Student: The target is a putative zinc ribbon domain-containing protein from unclassified candidate division Zixibacteria: MPTSICKACARLMKEKEDFPRGNFDSDYCASCVDHKGNLKPRDIIRVNMIRYRVNNTGVSEEEAAEIVDNLMRSLPAWNKPKTPTT

The starting antibody Fv, numbered sequentially along each chain, is: VH: QVQLQESGGGLVQPRGSLKLSCAASGFTFSKHNMNWVRQAPGKGLEWVARILNKRLNYATYYADSVRDRFTISRDDSQSMLYLQMNNLKTEDTGIYYCVREKYEFTLGYWGQGTTLTVSS VL: DIQLTQSPSSLAVSAGEKVTMNCKSSQNLFSEELATILLAWYRQKPGQSPKLLIYWGSNRFSGVPDRFTGSGSGTDFTLTISSVQAEDLAVYYCKQGRDYYTFGGGTKLEIK

Predicted starting complex, target first:
């Protein structure tokens, strides 16, 4: 079973259920794609990432939003390739 | 704007008990995880206890050195953090800091501290 | 238990010099679940409470001057002060957040 990182939310994809429709080559995790396999809107993914952190680490909603916004700016789904890597 | 004020320190004999308080203001207390950190005279920092926020059901965690002797608690309606300390030992002597977490697993805001002296 | 070892235990430098201090962890501090390095640096000036300088290995906390740089990964971490000022007289602590919280023993910085 391959292990990979979701390019939209940085979730570790290690279980079959993490991959959309059984596609182990997917760039995105199952929670980041809709029923047609398309990447969900950025704002929807953002809200889900914030909710996850609030519910699992106890960070406040305001602080979770800061964390998530900073993380999303660095992820391939949302980052333009004109900046140097690293 | 974040303010944390500890109180309740003092001189206590070994095996005695003492309860520390921390009054919090400038933020929504119930949304934040809280900690106690201590520092013996002339020594480094030692984490003591952690209590999670309301959403995570106020789960508590303790350093091994204080487990079963100390109890961390909070009253969100009064924005208060507490540390009940029982069976005190001379090695418990030090300054006790009330600390609010900022972001994940980071000790962001510190009070001024209150001093506990355990002396025979 | 995760142990943090700081070196040196103390040092003295002249104002304007570059300072490097180290923190070594007994275990990797990267959290795959959070995509973050759970290592922070704190400064404690004489007679004051500790204050957060660096979180997640390399992020400066609000209000921290850019002369402070956190770097490193895995188990080896460095705090660098590019041009030490007199106000930097303090003890510096690293802290891990991966398994409860553990502080290093501290590095005392003196200014000649």
């Amino acid at each position: 079973m391959p292990t990979s990182i979701c390019k939209a939310c940085a979730r570790l994809m290690k279980e079959k259920e993490d991959f959309p429709r059984g596609n182990f080559d997917s760039d995105y995790c199952a929670s980041c794609v809709d029923h047609k396999g398309n990447l969900k809107p950025r704002d929807i993914i953002r809200v889900n990432m914030i909710r996850y952190r609030v519910n699992n680490t106890g960070v406040s909603e305001e602080e979770a939003a800061e964390i998530v916004d900073n993380l999303m700016r660095s992820l391939p789904a949302w980052n333009k390739p004109k900046t140097p890597t690293t | 704007q974040v303010q944390l004020q500890e109180s309740g320190g003092g001189l206590v004999q070994p095996r005695g008990s003492l309860k520390l308080s921390c009054a919090a203001s400038g933020f929504t207390f119930s949304k934040h995880n809280m900690n106690w950190v201590r520092q013996a005279p002339g020594k480094g920092l030692e984490w003591v206890a952690r209590i999670l926020n309301k959403r995570l059901n106020y789960a508590t965690y303790y350093a091994d050195s204080v487990r079963d002797r100390f109890t961390i608690s909070r009253d969100d309606s009064q924005s208060m953090l507490y540390l009940q300390m029982n069976n005190l030992k001379t090695e418990d002597t030090g300054i006790y800091y009330c600390v609010r977490e900022k972001y994940e697993f980071t000790l962001g805001y510190w009070g001024q501290g209150t001093t506990l002296t355990v002396s025979s | 238990d995760i142990q943090l070892t700081q070196s040196p235990s103390s040092l003295a430098v002249s104002a304007g010099e570059k300072v490097t201090m180290n923190c070594k962890s007994s275990q990797n501090l990267f959290s795959e679940e959070l995509a973050t390095i759970l290592l922070a640096w704190y400064r404690q000036k004489p007679g004051q409470s500790p204050k957060l300088l660096i979180y997640w290995g390399s992020n400066r906390f609000s209000g921290v001057p850019d002369r402070f740089t956190g770097s490193g990964s895995g188990t080896d971490f460095t705090l660098t002060i590019s041009s030490v000022q007199a106000e930097d007289l303090a003890v510096y602590y690293c802290k891990q957040g991966r398994d409860y919280y553990t502080f290093g023993g501290g590095t005392k910085l003196e200014i000649k």

Tutor: All structures and binding effects here are computational predictions, with no experimental measurements behind them.

Student: The first round is heavy Glu101Tyr, in CDR-H3, where the glutamate only grazes target Glu63. What happens?

Tutor: The variant is predicted to bind much more weakly, and its position on the target becomes uncertain. So faint a contact doesn't explain that; perhaps the glutamate supports the loop's shape.

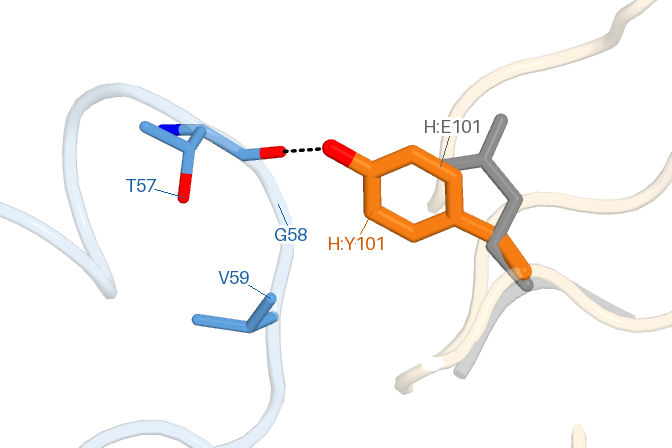
Heavy Glu101Tyr near target Thr57, Gly58 and Val59, with the old side chain gray, the new one orange and target residues blue. Each close-up shows one of several predicted models, with close polar atoms joined by dashes; the description keeps to bonds found in a majority of the models.

Student: Heavy Asn33, in CDR-H1, hydrogen-bonds to the backbone of target Thr57. What about Asn33Ile?

Tutor: Predicted binding is far weaker, with no reliable placement. Isoleucine's side chain cannot hydrogen-bond, so it probably leaves that backbone group without a partner.

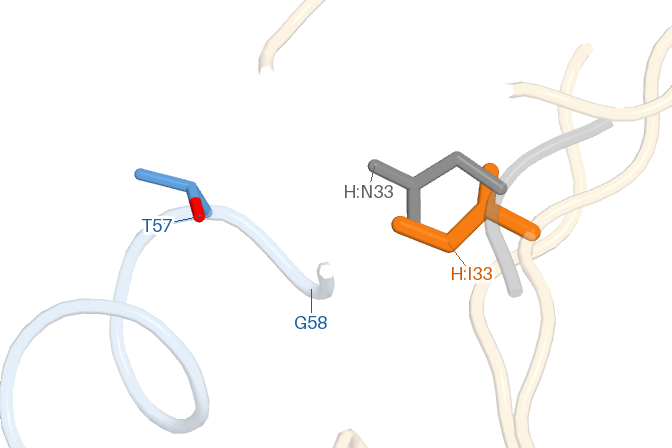
Heavy Asn33Ile with target Thr57 and Gly58.

Student: Next door, heavy His32 brushes target Ser60 and Glu63. How does His32Lys fare?

Tutor: It is predicted to bind more weakly, and no clear binding mode emerges. A positive charge near Glu63 looks attractive, but a flexible lysine may not replace the ring's support for the loop.

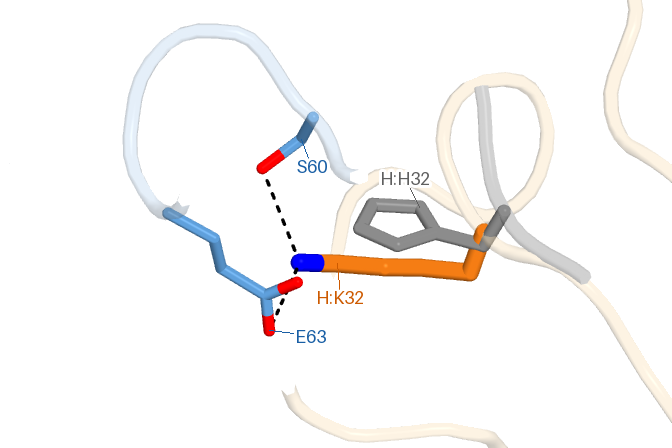
Heavy His32Lys with target Ser60 and Glu63.

Student: And heavy Arg100Leu? That CDR-H3 arginine forms a salt bridge with target Glu63.

Tutor: Weaker binding is predicted, without a dependable pose. Leucine cannot pair with a carboxylate, which is the likely cost.

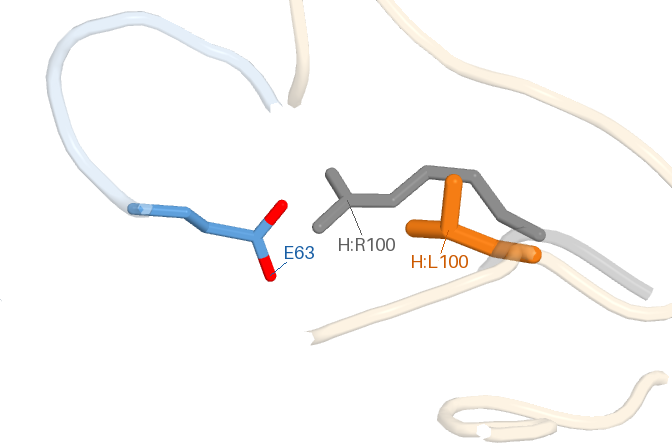
Heavy Arg100Leu with target Glu63.

Student: In CDR-H2, heavy Asn53 rests against target Gly58 and hydrogen-bonds to its backbone. What does Asn53Glu do?

Tutor: That design is expected to bind much more weakly, and its docking is unresolved. Glutamate is longer and lacks the amide's hydrogen-bond donor, so it may fit poorly against this target loop.

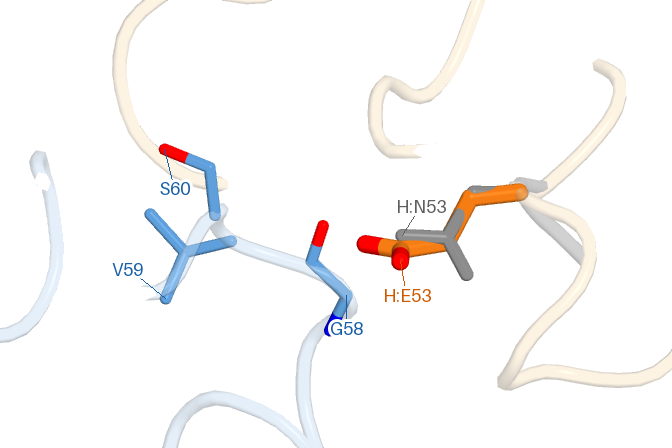
Heavy Asn53Glu, overlaid on the earlier design's pose, with target Gly58, Val59 and Ser60.

Student: Heavy Glu104, in CDR-H3, lies against target Arg53, Thr57, Val59 and Ile67, with a salt bridge to Arg53 and a hydrogen bond to Thr57. What about Glu104Tyr?

Tutor: Predicted binding weakens sharply, and the complex has no trustworthy arrangement. Tyrosine removes the charge that complements Arg53 and may also crowd the site.

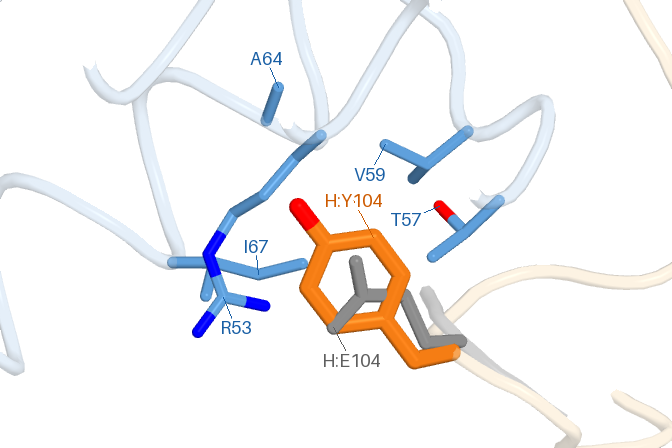
Heavy Glu104Tyr, overlaid on the earlier design's pose, with target Arg53, Thr57, Val59, Ala64 and Ile67.

Student: Light Tyr100, in CDR-L3, has no persistent contact with the target. What comes of Tyr100Gly?

Tutor: It is predicted to bind more tightly and becomes the current lead. Glycine makes no lasting contact either, so the interface offers no direct explanation. Removing the ring might let neighbouring loops settle differently.

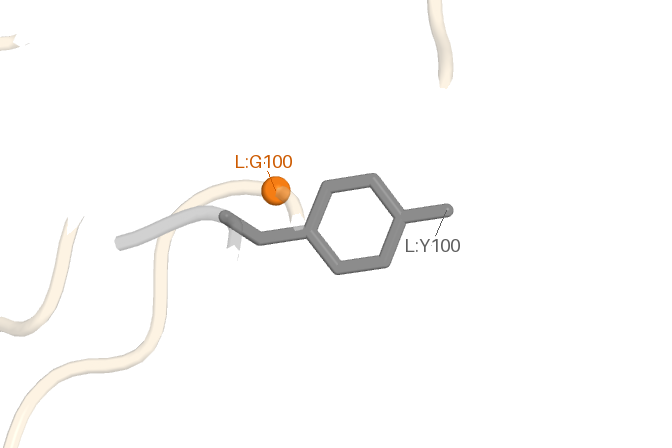
Light Tyr100Gly, with no target residue close enough to be drawn.

Student: On that lead, what about heavy Tyr103Val? This CDR-H3 tyrosine lies along target Glu63, Glu66 and Ile67, hydrogen-bonding to Glu66 and, through its backbone, to Glu63.

Tutor: Much weaker binding is predicted, with no settled pose. Valine is probably too short to cover that stretch of helix, and it has no hydroxyl for Glu66.

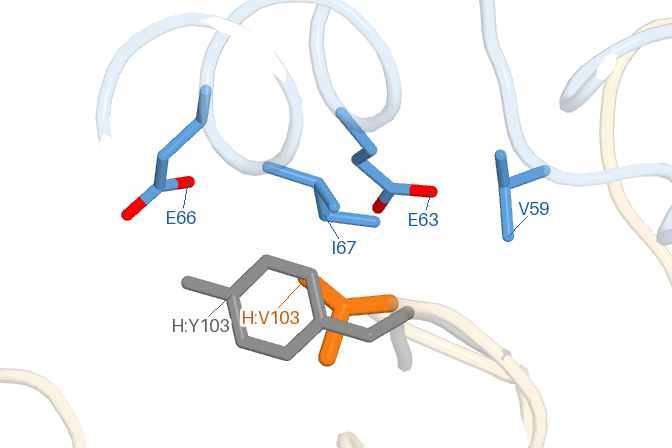
Heavy Tyr103Val with target Val59, Glu63, Glu66 and Ile67.

Student: Now heavy Lys31Arg together with heavy Glu104Gln. Lys31, in CDR-H1, forms a salt bridge with target Glu62, and Glu104 has its bonds to target Arg53 and Thr57.

Tutor: The pair is predicted to bind far more weakly and cannot be placed reliably. Arginine keeps its position's charge while glutamine loses it, so I suspect the Arg53 salt bridge, but this round cannot separate the substitutions.

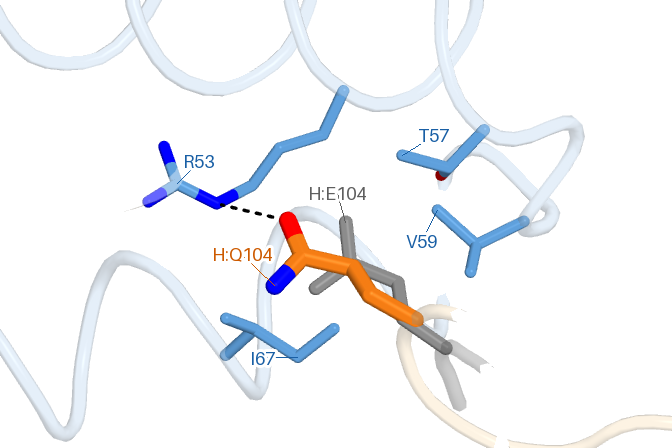
Heavy Glu104Gln with target Arg53, Thr57, Val59 and Ile67.

Student: How about heavy Tyr103Leu, again replacing the ring that lies along target Glu63, Glu66 and Ile67?

Tutor: This too is predicted to bind much more weakly. Leucine keeps the backbone hydrogen bond to Glu63 and still touches Glu63 and Ile67, but loses Glu66 entirely. Elsewhere, a salt bridge between light Glu32 and target Lys14 disappears. Hydrophobic contact alone seems insufficient here.

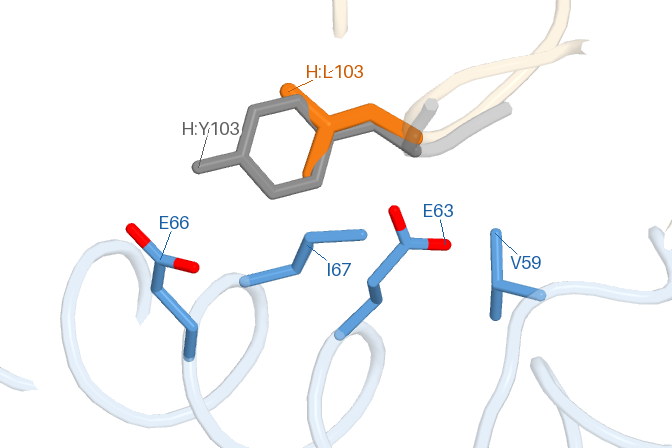
Heavy Tyr103Leu with target Val59, Glu63, Glu66 and Ile67.

Student: And heavy Tyr103Arg, facing those same two glutamates and isoleucine?

Tutor: Predicted binding is again far weaker, and the pose is uncertain. Opposite charge doesn't appear to compensate. All three replacements suggest that this helix favors a flat ring with a hydrogen-bonding tip.

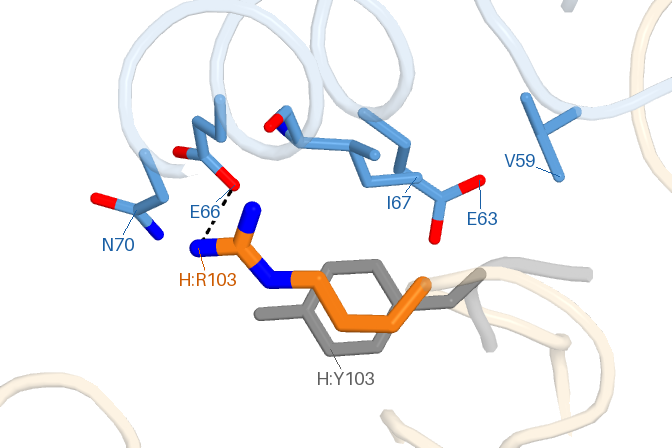
Heavy Tyr103Arg with target Val59, Glu63, Glu66, Ile67 and Asn70.

Student: Next, heavy Glu104Arg accompanies light Leu34Tyr. Glu104 pairs with target Arg53, while Leu34, in CDR-L1, touches target Thr57 and hydrogen-bonds to Arg53 through its backbone.

Tutor: Together they are expected to bind much more weakly, with no convincing docking. Arginine would plausibly repel Arg53, and every variant lacking the acid at heavy 104 has fared badly. The light-chain tyrosine's share is unknown.

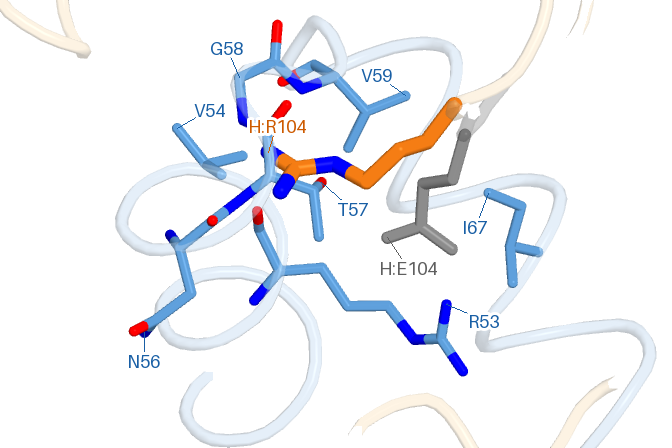
Heavy Glu104Arg, overlaid on the earlier design's pose, with target Arg53, Val54, Asn56, Thr57, Gly58, Val59 and Ile67.

Student: What about heavy Asn33Tyr with heavy Phe105Ile? In the current lead, Asn33 bonds to the target's Thr57 backbone and touches Gly58, and Phe105, in CDR-H3, rests on Thr57.

Tutor: The prediction is much weaker binding, with the arrangement left in doubt. Both substitutions change the surface around Thr57, possibly disrupting a close fit, though neither can be blamed alone.

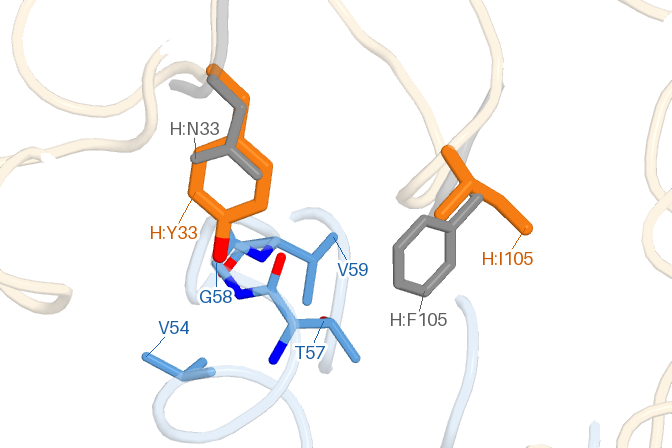
Heavy Asn33Tyr and Phe105Ile, overlaid on the earlier design's pose, with target Val54, Thr57, Gly58 and Val59.

Student: Heavy Leu56, in CDR-H2, sits against target Asn55, Thr57 and Gly58. What does Leu56Pro give?

Tutor: It is predicted to bind about as tightly, so the current lead stays. Proline touches only Gly58. Packing also disappears between heavy Arg55 and target Asn55, heavy Glu104 and target Arg53, and light Leu34 and target Thr57. Those contacts may contribute little, or proline's rigidity may offset their loss.

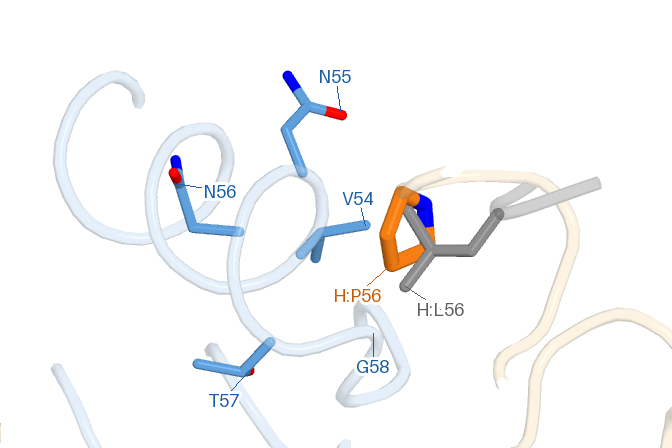
Heavy Leu56Pro with target Val54, Asn55, Asn56, Thr57 and Gly58.

Student: Now light Thr36Ile, in CDR-L1, with light Asn59Glu, in CDR-L2. Neither original residue contacts the target consistently.

Tutor: This combination is predicted to bind more tightly, and both substitutions enter the current lead. Ile36 just brushes target Arg53, Glu59 has no stable contact, and heavy Glu104 loses its packing against Arg53. Those changes don't explain the gain, and either substitution could be responsible.

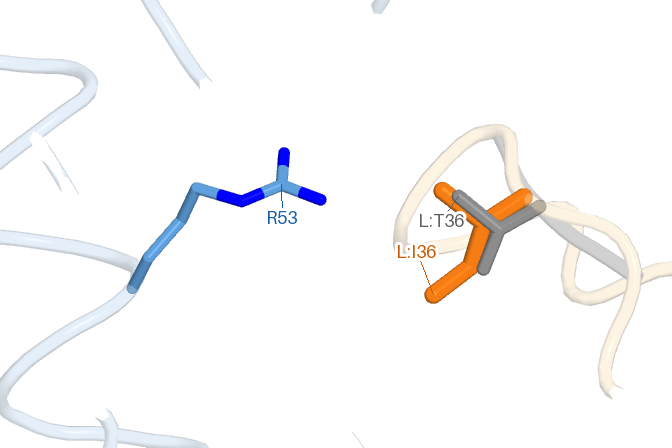
Light Thr36Ile with target Arg53.

Student: What of heavy Asn33Asp plus heavy Arg55Leu? Asn33 contacts the target's Thr57 backbone and Gly58. Arg55, in CDR-H2, lies against target Val54 and Asn55 and hydrogen-bonds to Asn55.

Tutor: Far weaker binding is predicted, and no pose is dependable. Aspartate keeps asparagine's size but lacks its donor group, and leucine cannot hydrogen-bond to Asn55. Either loss could matter, although all three variants at heavy 33 fit a need for the small amide.

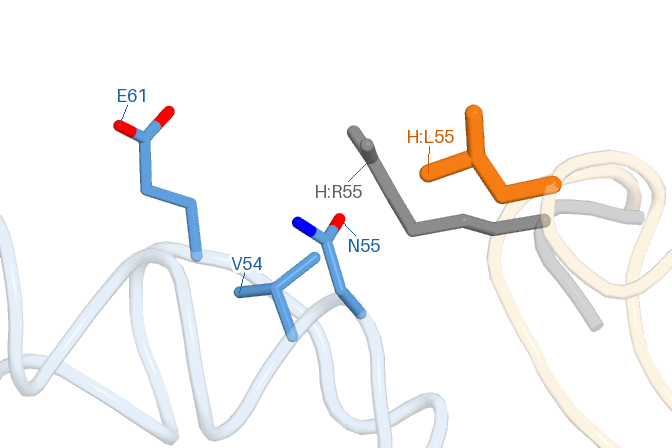
Heavy Arg55Leu with target Val54, Asn55 and Glu61.

Student: Light Trp56, in CDR-L2, leans on target Ile67. How does Trp56Phe do?

Tutor: It is predicted to bind more tightly and becomes the current lead. Phenylalanine keeps the contact with Ile67. The smaller ring may fit that hydrophobic side chain more comfortably, though the contacts show no difference.

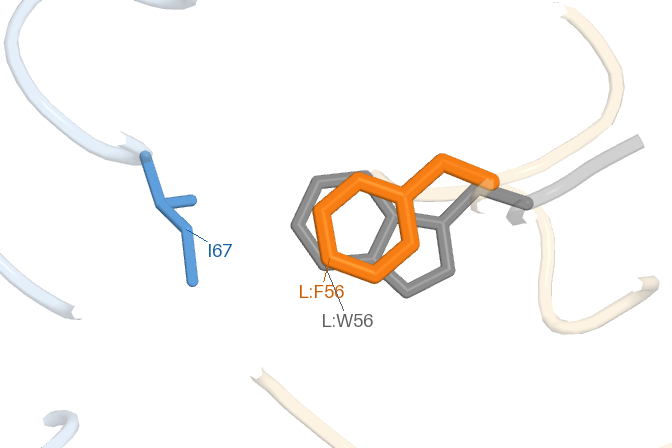
Light Trp56Phe with target Ile67.

Student: And light Glu32Gln, in CDR-L1, where the glutamate touches target Leu12?

Tutor: Predicted binding is essentially unchanged, so the current lead keeps its glutamate. Glutamine still touches Leu12, suggesting that this contact doesn't need the charge.

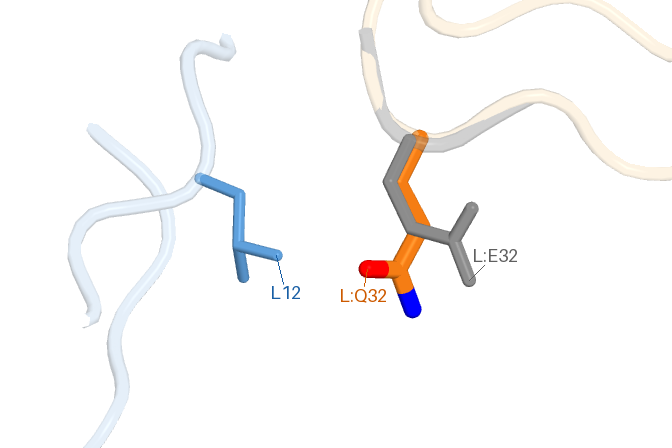
Light Glu32Gln with target Leu12.

Student: Which design is best overall?

Tutor: The one carrying light Thr36Ile, Trp56Phe, Asn59Glu and Tyr100Gly, with the heavy chain unchanged. It is predicted to bind much more tightly than the start, with a confidently modelled interface. In that model, light Glu59 does hydrogen-bond to target Asn70, and heavy Glu104 again lies against target Arg53.

Its sequence is: VH: QVQLQESGGGLVQPRGSLKLSCAASGFTFSKHNMNWVRQAPGKGLEWVARILNKRLNYATYYADSVRDRFTISRDDSQSMLYLQMNNLKTEDTGIYYCVREKYEFTLGYWGQGTTLTVSS VL: DIQLTQSPSSLAVSAGEKVTMNCKSSQNLFSEELAIILLAWYRQKPGQSPKLLIYFGSERFSGVPDRFTGSGSGTDFTLTISSVQAEDLAVYYCKQGRDGYTFGGGTKLEIK

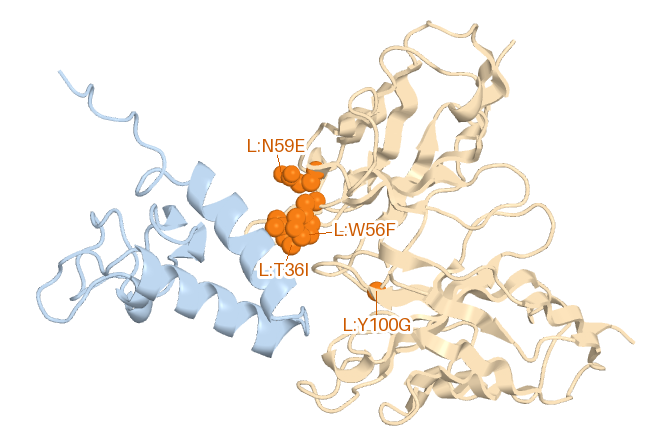
The whole final complex, with the target pale blue, the binder pale orange and side chains that differ from the start as orange spheres.

Student: So what does this target want from a binder?

Tutor: The predictions favor a close, largely polar fit to the target's two helices and connecting loop, from Arg53 to Ile67. Heavy Glu104 supplies an acid for Arg53, heavy Arg100 and Lys102 supply positive charges for Glu63, and heavy Tyr103 provides a ring and hydroxyl along Glu63, Glu66 and Ile67. Small amides at heavy 33 and 53 suit the backbone of target Thr57 and Gly58.

On the light chain, they favor phenylalanine over tryptophan at 56, against target Ile67, glycine at 100, and Ile36 with Glu59 as a pair. Heavy 56 tolerates proline, and light 32 glutamine.

They argue against removing the charges at heavy 100 and 104, swapping heavy Tyr103 for an aliphatic or basic residue, or replacing the two asparagines with bulky or acidic ones. Heavy His32 and Glu101 also look worth keeping, despite hardly touching the target.